Editing a minibinder against the DUF2218 domain-containing protein from Lentzea

Target sequence: MTEFTSVGRSATDRASRYGSQLVKHFTHKDLEGSWEDTRGFVRFSLGLAEFEASSDALVMRVVCSSEEDVARLQDVVERHLVRFGTRDELTVTWS

Starting binder sequence: SKEMDEFKKNLEKVYEKLAKGELVSKKLFRKVLNLLKKVSKSKYAQEGAKNVEKSIKKNKAGGGKFEWDEDTVFFIQFVAVYFLYPL

Predicted starting complex, target first:
Amino acid sequence: MTEFTSVGRSATDRASRYGSQLVKHFTHKDLEGSWEDTRGFVRFSLGLAEFEASSDALVMRVVCSSEEDVARLQDVVERHLVRFGTRDELTVTWS
Amino acid sequence: SKEMDEFKKNLEKVYEKLAKGELVSKKLFRKVLNLLKKVSKSKYAQEGAKNVEKSIKKNKAGGGKFEWDEDTVFFIQFVAVYFLYPL
Repeated sequence: MTEFTSVGRSATDRASRYGSQLVKHFTHKDLEGSWEDTRGFVRFSLGLAEFEASSDALVMRVVCSSEEDVARLQDVVERHLVRFGTRDELTVTWS
Repeated sequence: SKEMDEFKKNLEKVYEKLAKGELVSKKLFRKVLNLLKKVSKSKYAQEGAKNVEKSIKKNKAGGGKFEWDEDTVFFIQFVAVYFLYPL
């Protein structure tokens, strides 16, 4: 019942486009998720990933039941964002 | 399948140009789009391929090369990640 969380940030002026693309990718892989306006989510077996786009960043929040699962979900979300954002050289900083 | 393998091989070439910000051959790009429509039944893939075909027709950059626009970049990024990096 204990929640473990981490927040990641990726600097980009295309945050809404990348956020919606991430969610669309995972829903095409049959995971539950949605994107509306500047916010979205995807529900993984590992935990919940939440996304919020601003004018200068995509913010990602992962919520899991263990620190190990946080690390795993961070990796999944980051790896996909970096792949989508290769042209823009996107990176993610977690805290 | 051989058709999926051909699709992935050619998609990889298109994606390499996208990633480097280089122009891509219109002939190669059309081939990839035709292969995409054959290998995927997804409505998103079918409609996206048609939209890119329209962009190729409107694209007036010379020399048989396609100059990237943002919508096409995001579509091809989606396709490449979906098919070339399964998880």

All structures and outcomes here are computational predictions of the binding interface, not measurements.

1. The starting design, the current lead, receives proline in place of Gln77 and tyrosine in place of Phe78. Gln77 hydrogen-bonds to the backbone of target Phe84, and Phe78 lies against target Gln21, Lys24, His25 and His28. Should this variant be considered a downgrade? Yes, a predicted downgrade. Tyrosine hydrogen-bonds to His28, but proline loses the bond to Phe84 and may distort the binder's fourth helix.

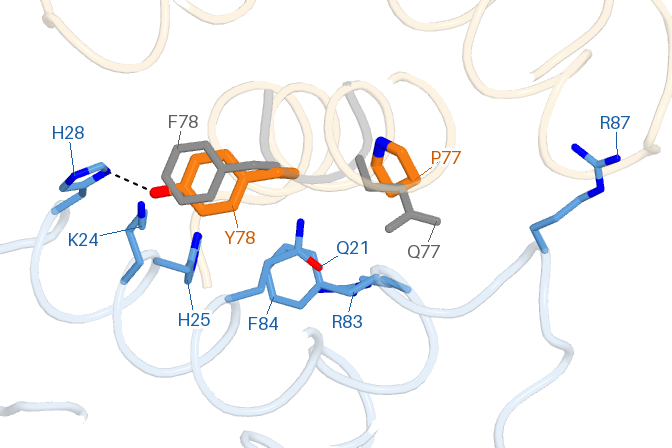
Tyrosine in place of Phe78 and proline in place of Gln77, with old side chains gray, new ones orange, and target residues, including His28 and Phe84, blue. These views use one predicted model apiece and draw its polar contacts as dashes; a bond that most other predictions lack is treated as absent in the text.

2. The binder takes proline in place of Leu18, which touches target Arg87, and tyrosine in place of Phe74, which sits among target Arg14, Arg17, Tyr18 and Gln21. Would binding be worse or better? Far worse, the prediction says. Proline makes no lasting contact, tyrosine keeps only Arg17 and Gln21, and hydrogen bonds to the target backbone vanish elsewhere. A disturbed first helix or a poorly accommodated hydroxyl could be responsible.

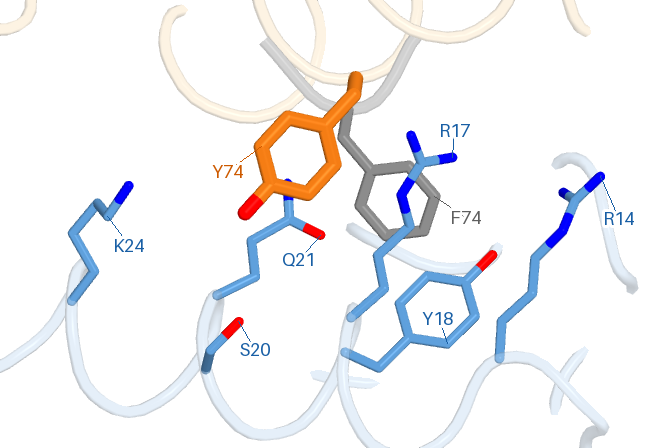
Tyrosine in place of Phe74, with target Arg14, Arg17, Tyr18 and Gln21.

3. This trial puts valine in place of Leu18, threonine in place of Glu70 and glutamine in place of Asp71. Leu18 meets target Arg87, both acids form salt bridges with target Arg17, and Glu70 also pairs with target Arg14. Are the edits a help, a hindrance or neither? A large predicted hindrance. No reliable bound arrangement emerges, so contacts cannot explain the loss.

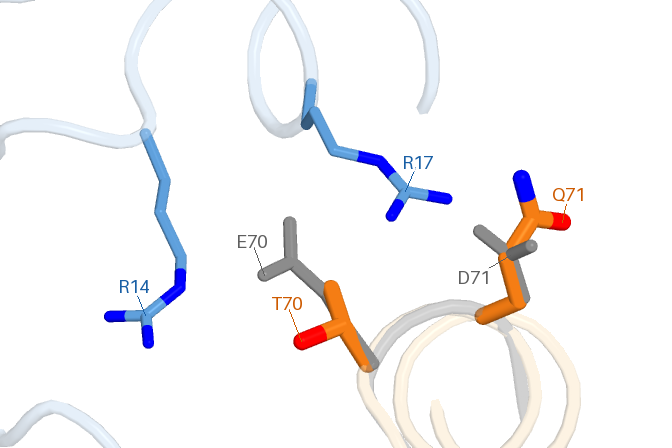
Threonine in place of Glu70 and glutamine in place of Asp71, overlaid on the earlier pose beside target Arg14 and Arg17.

4. The edits are asparagine in place of Glu70, arginine in place of Phe74 and isoleucine in place of Phe78. The original residues line the target from Arg14 to His28. Will the target be bound less tightly? Yes, far less tightly, by prediction. The binder's placement becomes uncertain, plausibly because two aromatic rings are gone and a positive charge now faces target arginines.

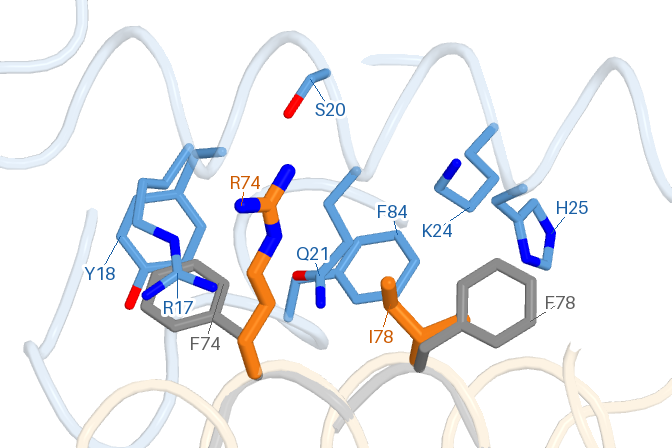
Arginine in place of Phe74 and isoleucine in place of Phe78, overlaid on the earlier pose near target Arg17, Gln21 and His25.

5. The binder gets glutamate in place of Leu18 and glutamine in place of both Tyr44 and Val81. Leu18 touches target Arg87, Tyr44 target Lys24, and Val81 target Arg83 and Phe84. Where does the variant stand relative to the current lead? Far behind in predicted binding. It has no dependable docking position. A polar group at Val81's nonpolar contact may contribute, though no edit is isolated.

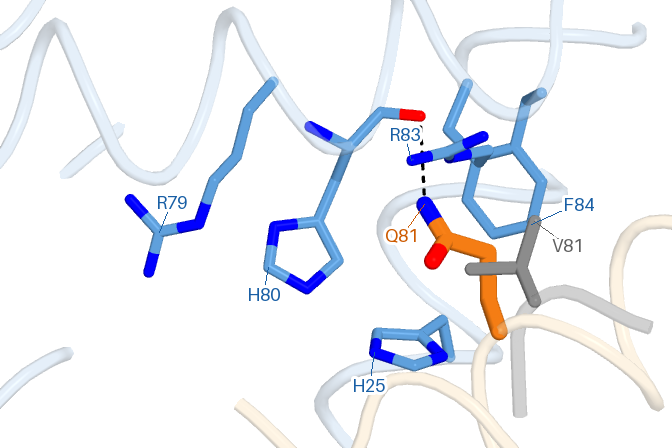
Glutamine in place of Val81, with target His80, Arg83 and Phe84.

6. Proline goes in place of Val81, which rests on target Arg83 and Phe84, and phenylalanine in place of Leu87, which grazes target Arg79 and His80. Is this a stronger binder or a weaker one? A much weaker one, as modelled. The complex is too uncertain to read, but proline, lacking a backbone amide hydrogen, may disrupt the main binding helix.

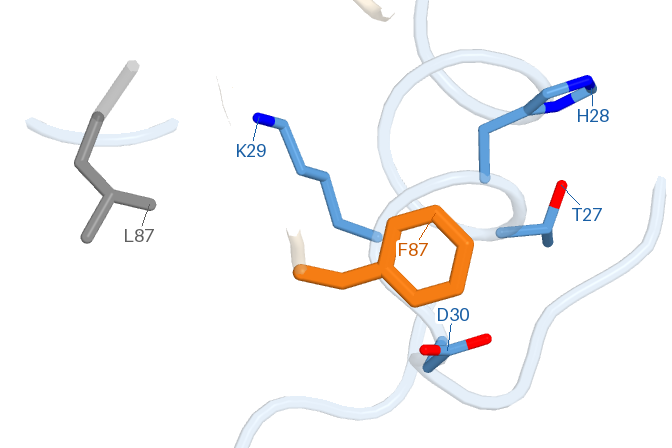
Phenylalanine in place of Leu87, superimposed on the earlier pose near target His28 and Lys29.

7. The variant has isoleucine in place of Glu70 and arginine in place of Phe74, where both original residues contact target Arg14 and Arg17. Should it count as a downgrade? Yes, a large one in predicted binding. No convincing pose forms. As in trial 4, arginine probably sacrifices ring packing and brings like charges together.

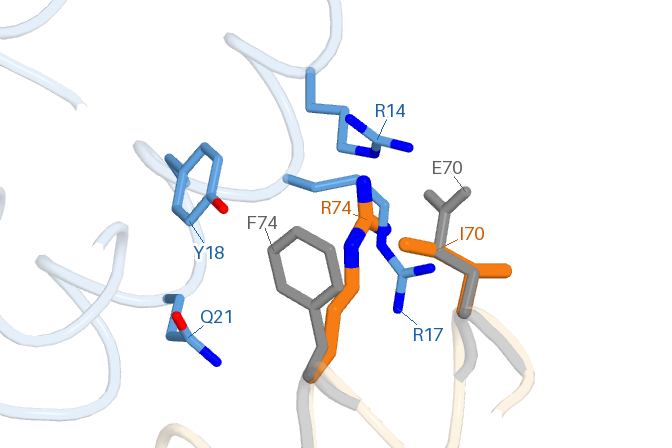
Isoleucine in place of Glu70 and arginine in place of Phe74, overlaid on the earlier pose by target Arg14, Arg17 and Tyr18.

8. This trial puts aspartate in place of both Gly21 and Glu70, and arginine in place of Phe78. Binder Gly21 skims target Arg87, Glu70 pairs with target Arg14 and Arg17, and Phe78 covers target Gln21, Lys24, His25 and His28. Would binding get worse or better? It is predicted to get worse. The new Asp21 forms a salt bridge with Arg87, but Asp70 keeps only Arg14, and Arg78 only Gln21. Lost aromatic packing may outweigh the added charge pair.

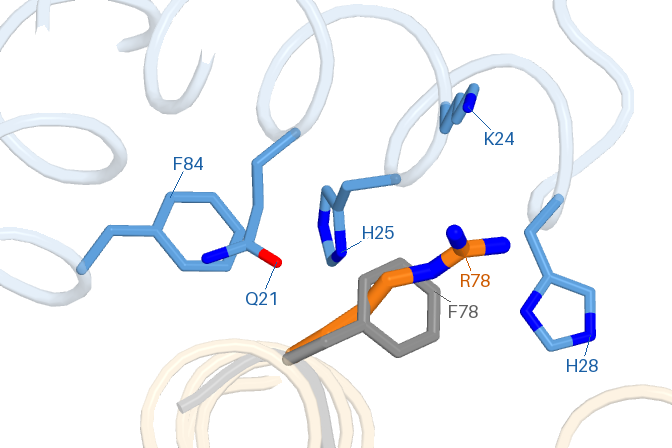
Arginine in place of Phe78, with target Gln21, Lys24, His25 and His28.

9. The binder takes tryptophan in place of Glu70, the partner of target Arg14 and Arg17, and leucine in place of Gln77, which hydrogen-bonds to target Phe84. What is the verdict: help, hindrance or neither? A predicted help, and this becomes the current lead. Tryptophan lies against Arg14 and leucine against Phe84, without the former polar bonds. Nonpolar packing seems to repay that loss, though neither edit can take sole credit.

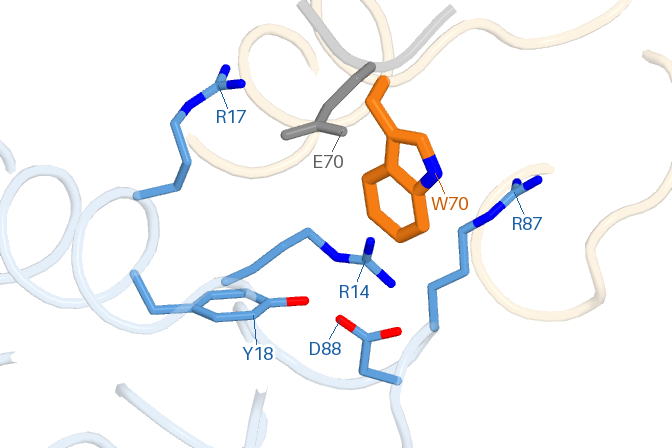
Tryptophan in place of Glu70, with target Arg14, Arg17, Arg87 and Asp88.

10. Glutamate goes in place of Trp68, which brushes target Arg87, and histidine in place of Val81, which meets target Arg83 and Phe84. Will the target be held less tightly? Yes, much less tightly, in the prediction. Glutamate pairs with Arg87 and histidine hydrogen-bonds to Arg83, yet binder Phe78 and Tyr82 lose packing against target Gln21 and Lys29, respectively. The larger histidine may shift the helix.

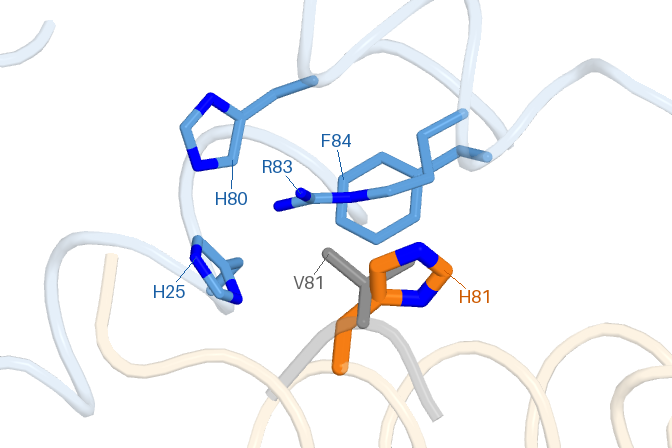
Histidine in place of Val81, with target His25, Arg83 and Phe84.

11. The edits are histidine in place of Phe74, which contacts target Arg14, Arg17, Tyr18 and Gln21, and leucine in place of Tyr85, which leans on target Arg83. Where does this leave the variant against the current lead? Far behind, as computed. Its position on the target is unresolved; perhaps neither replacement covers the arginines as well as a six-membered ring.

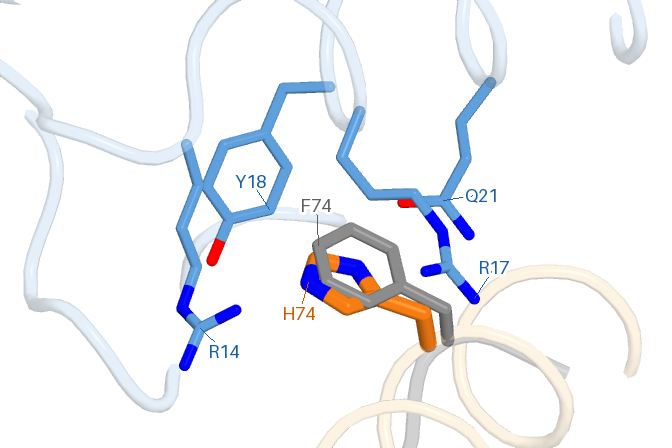
Histidine in place of Phe74, with target Arg14, Arg17, Tyr18 and Gln21.

12. The binder gets proline in place of Leu77, which touches target Phe84, and phenylalanine in place of Leu87, now against target Phe26. Which describes it better, stronger or weaker? Far weaker, by prediction. No trustworthy complex results. Proline within the binding helix is again a suspect, although the phenylalanine may share the blame.

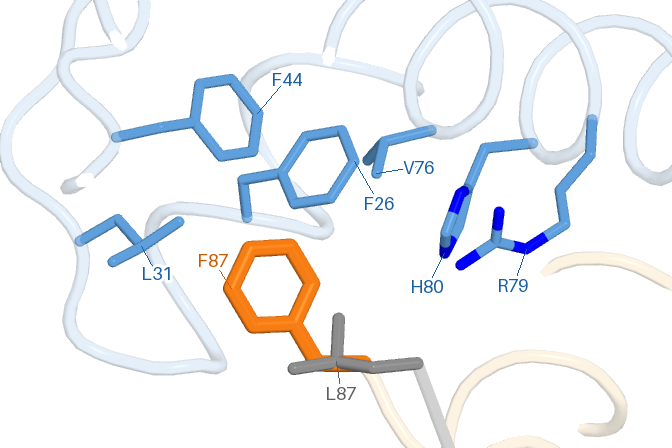
Phenylalanine in place of Leu87, with target Phe26, Val76 and His80.

13. Tryptophan goes in place of Val73, which touches target Arg87, and serine in place of Tyr82, which lies along target His28 and Lys29. Is this a downgrade from the current lead? Yes, a large computed downgrade. The new contacts cannot be assigned reliably. Serine is probably too short to replace the ring, and tryptophan may crowd its site.

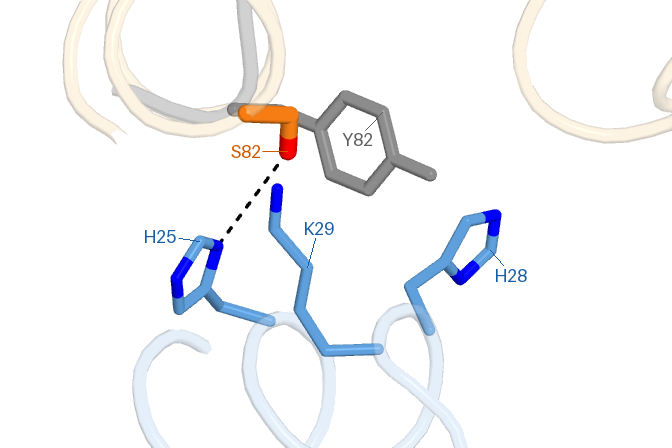
Serine in place of Tyr82, with target His25, His28 and Lys29.

14. This trial puts isoleucine in place of Ala19, phenylalanine in place of Leu77 and lysine in place of Val81. Ala19 grazes target Thr86 and Arg87, the other two share target Phe84, and Val81 also meets target Arg83. Would the binder do worse or better? Much worse, as modelled. It finds no clear pose. Lysine beside Arg83 could be repelled, and the added bulk may fit poorly.

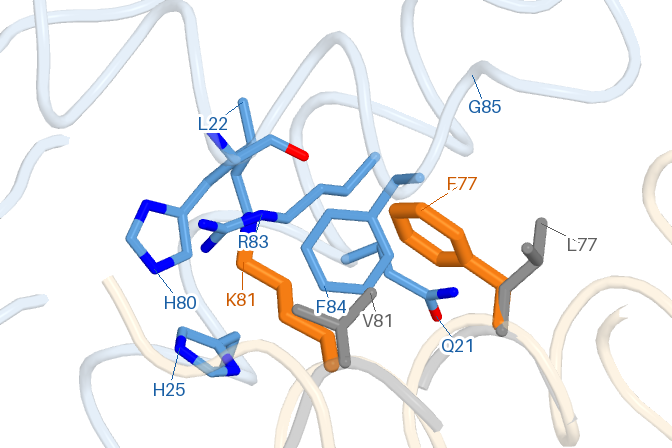
Phenylalanine in place of Leu77 and lysine in place of Val81, superimposed on the earlier pose near target Arg83 and Phe84.

15. The only edit is alanine in place of Leu18, which rests against target Arg87 and hydrogen-bonds to it through the binder backbone. Is it a help, a hindrance or neither? A predicted help, and it is carried forward. Alanine scarcely reaches Arg87, while binder Asp71 and Val73 lose contact with target Arg17 and Arg87, respectively. These losses do not explain the gain.

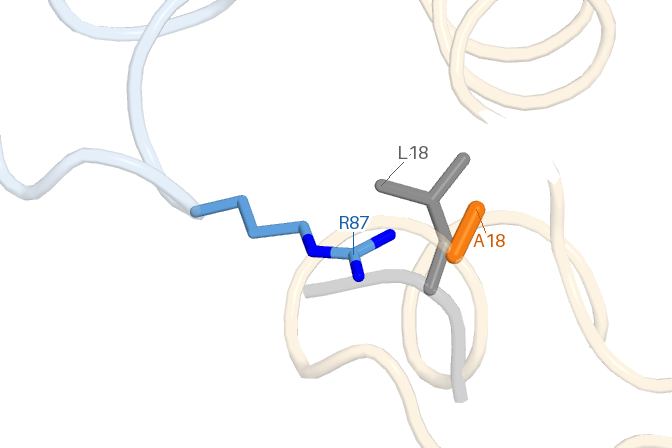
Alanine in place of Leu18, with target Arg87.

16. The binder takes glutamate in place of Trp70, now against target Arg14 and Arg87, and phenylalanine in place of Leu87, whose backbone now hydrogen-bonds to target His80. Will the target be bound less tightly? Yes, less tightly, the prediction says. Glutamate pairs with target Arg17 and phenylalanine touches target Val76. Losing tryptophan's broad face may be the cost, though the edits are not separated.

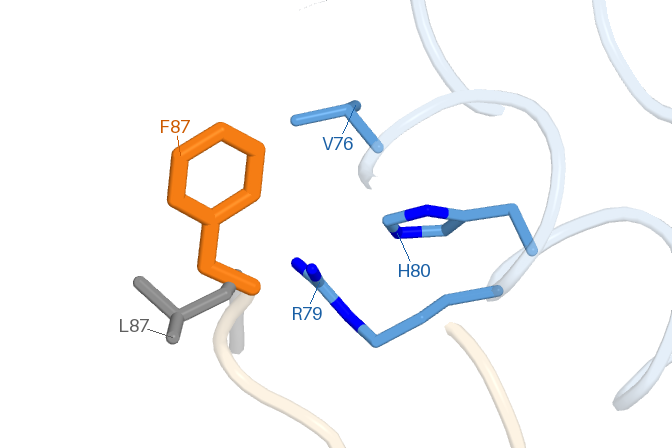
Phenylalanine in place of Leu87, with target Val76, Arg79 and His80.

17. The edits are phenylalanine in place of Ala45, glutamine in place of Gly48 and methionine in place of Leu77. Of these, only Leu77 steadily touches the target, at Phe84. Where does the variant stand? Ahead in predicted binding, so it becomes the current lead. Methionine stays on Phe84, and the other two still lack steady contact. Binder Tyr44 gains a hydrogen bond to target Lys24, and binder Asp71 and Val73 recover their partners. Flexible methionine may fit better, or replacing glycine may steady the third helix.

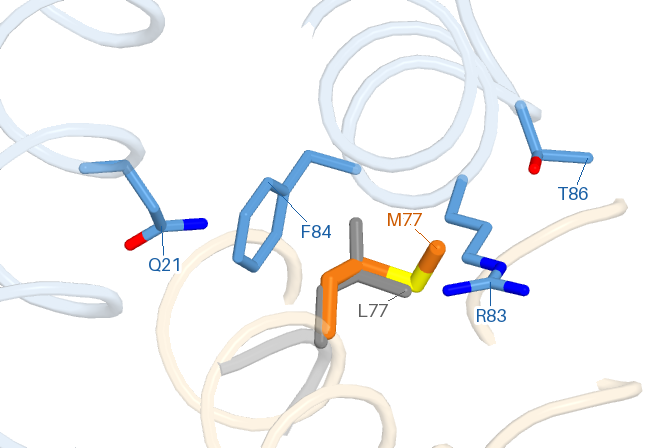
Methionine in place of Leu77, with target Gln21, Arg83 and Phe84.

18. This trial puts leucine in place of Ala18, glutamate in place of Trp70 and glutamine in place of Met77. Ala18 brushes target Arg87, Trp70 spans target Arg14, Arg87 and Asp88, and Met77 meets target Phe84. Is the result a stronger binder or a weaker one? A far weaker one, as computed. Glutamate pairs with Arg14, while leucine and glutamine make only glancing contact. This suggests that the replaced residues matter as a group, probably in part through packing.

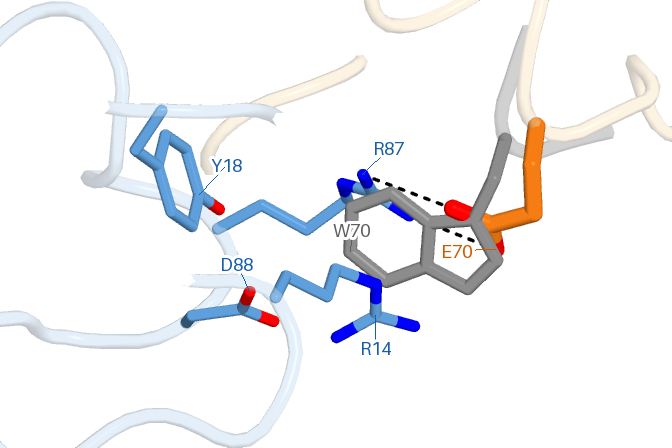
Glutamate in place of Trp70, with target Arg14, Tyr18, Arg87 and Asp88.

The best design comes from trial 17 and is predicted to bind far better than the start, with a confidently modelled interface. It carries Ala18, Phe45, Gln48, Trp70 and Met77.

Final binder sequence: SKEMDEFKKNLEKVYEKAAKGELVSKKLFRKVLNLLKKVSKSKYFQEQAKNVEKSIKKNKAGGGKFEWDWDTVFFIMFVAVYFLYPL

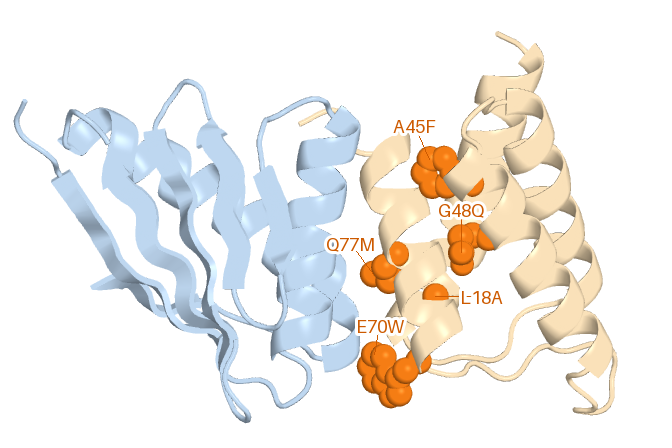
The final complex, with the target pale blue, the binder pale orange and side chains that differ from the start as orange spheres.

The predictions favor a binder that lays aromatic and nonpolar side chains across this arginine-rich target, mainly from its fourth helix. They favor tryptophan at binder position 70 against target Arg14, Arg87 and Asp88, and methionine or leucine at 77 against target Phe84. Binder Phe74 covers target Arg14, Arg17 and Tyr18, while binder Phe78 and Tyr82 continue the aromatic surface along the target from Gln21 to Lys29. Compact valines at binder positions 73 and 81 meet target Arg87, Arg83 and Phe84. Around them, binder Asp71 pairs with target Arg17, Tyr44 bonds to target Lys24, and Tyr85 rests on target Arg83. At binder position 18, alanine is preferred to leucine.

The predictions disfavor proline in the contacting helices, replacement of the rings at binder positions 74, 78 and 82, larger polar or charged residues at 81, and phenylalanine at 87. Added salt bridges do not rescue the variants that lose packing. Only the alanine edit is tested alone, so the other preferences are inferred from combined edits.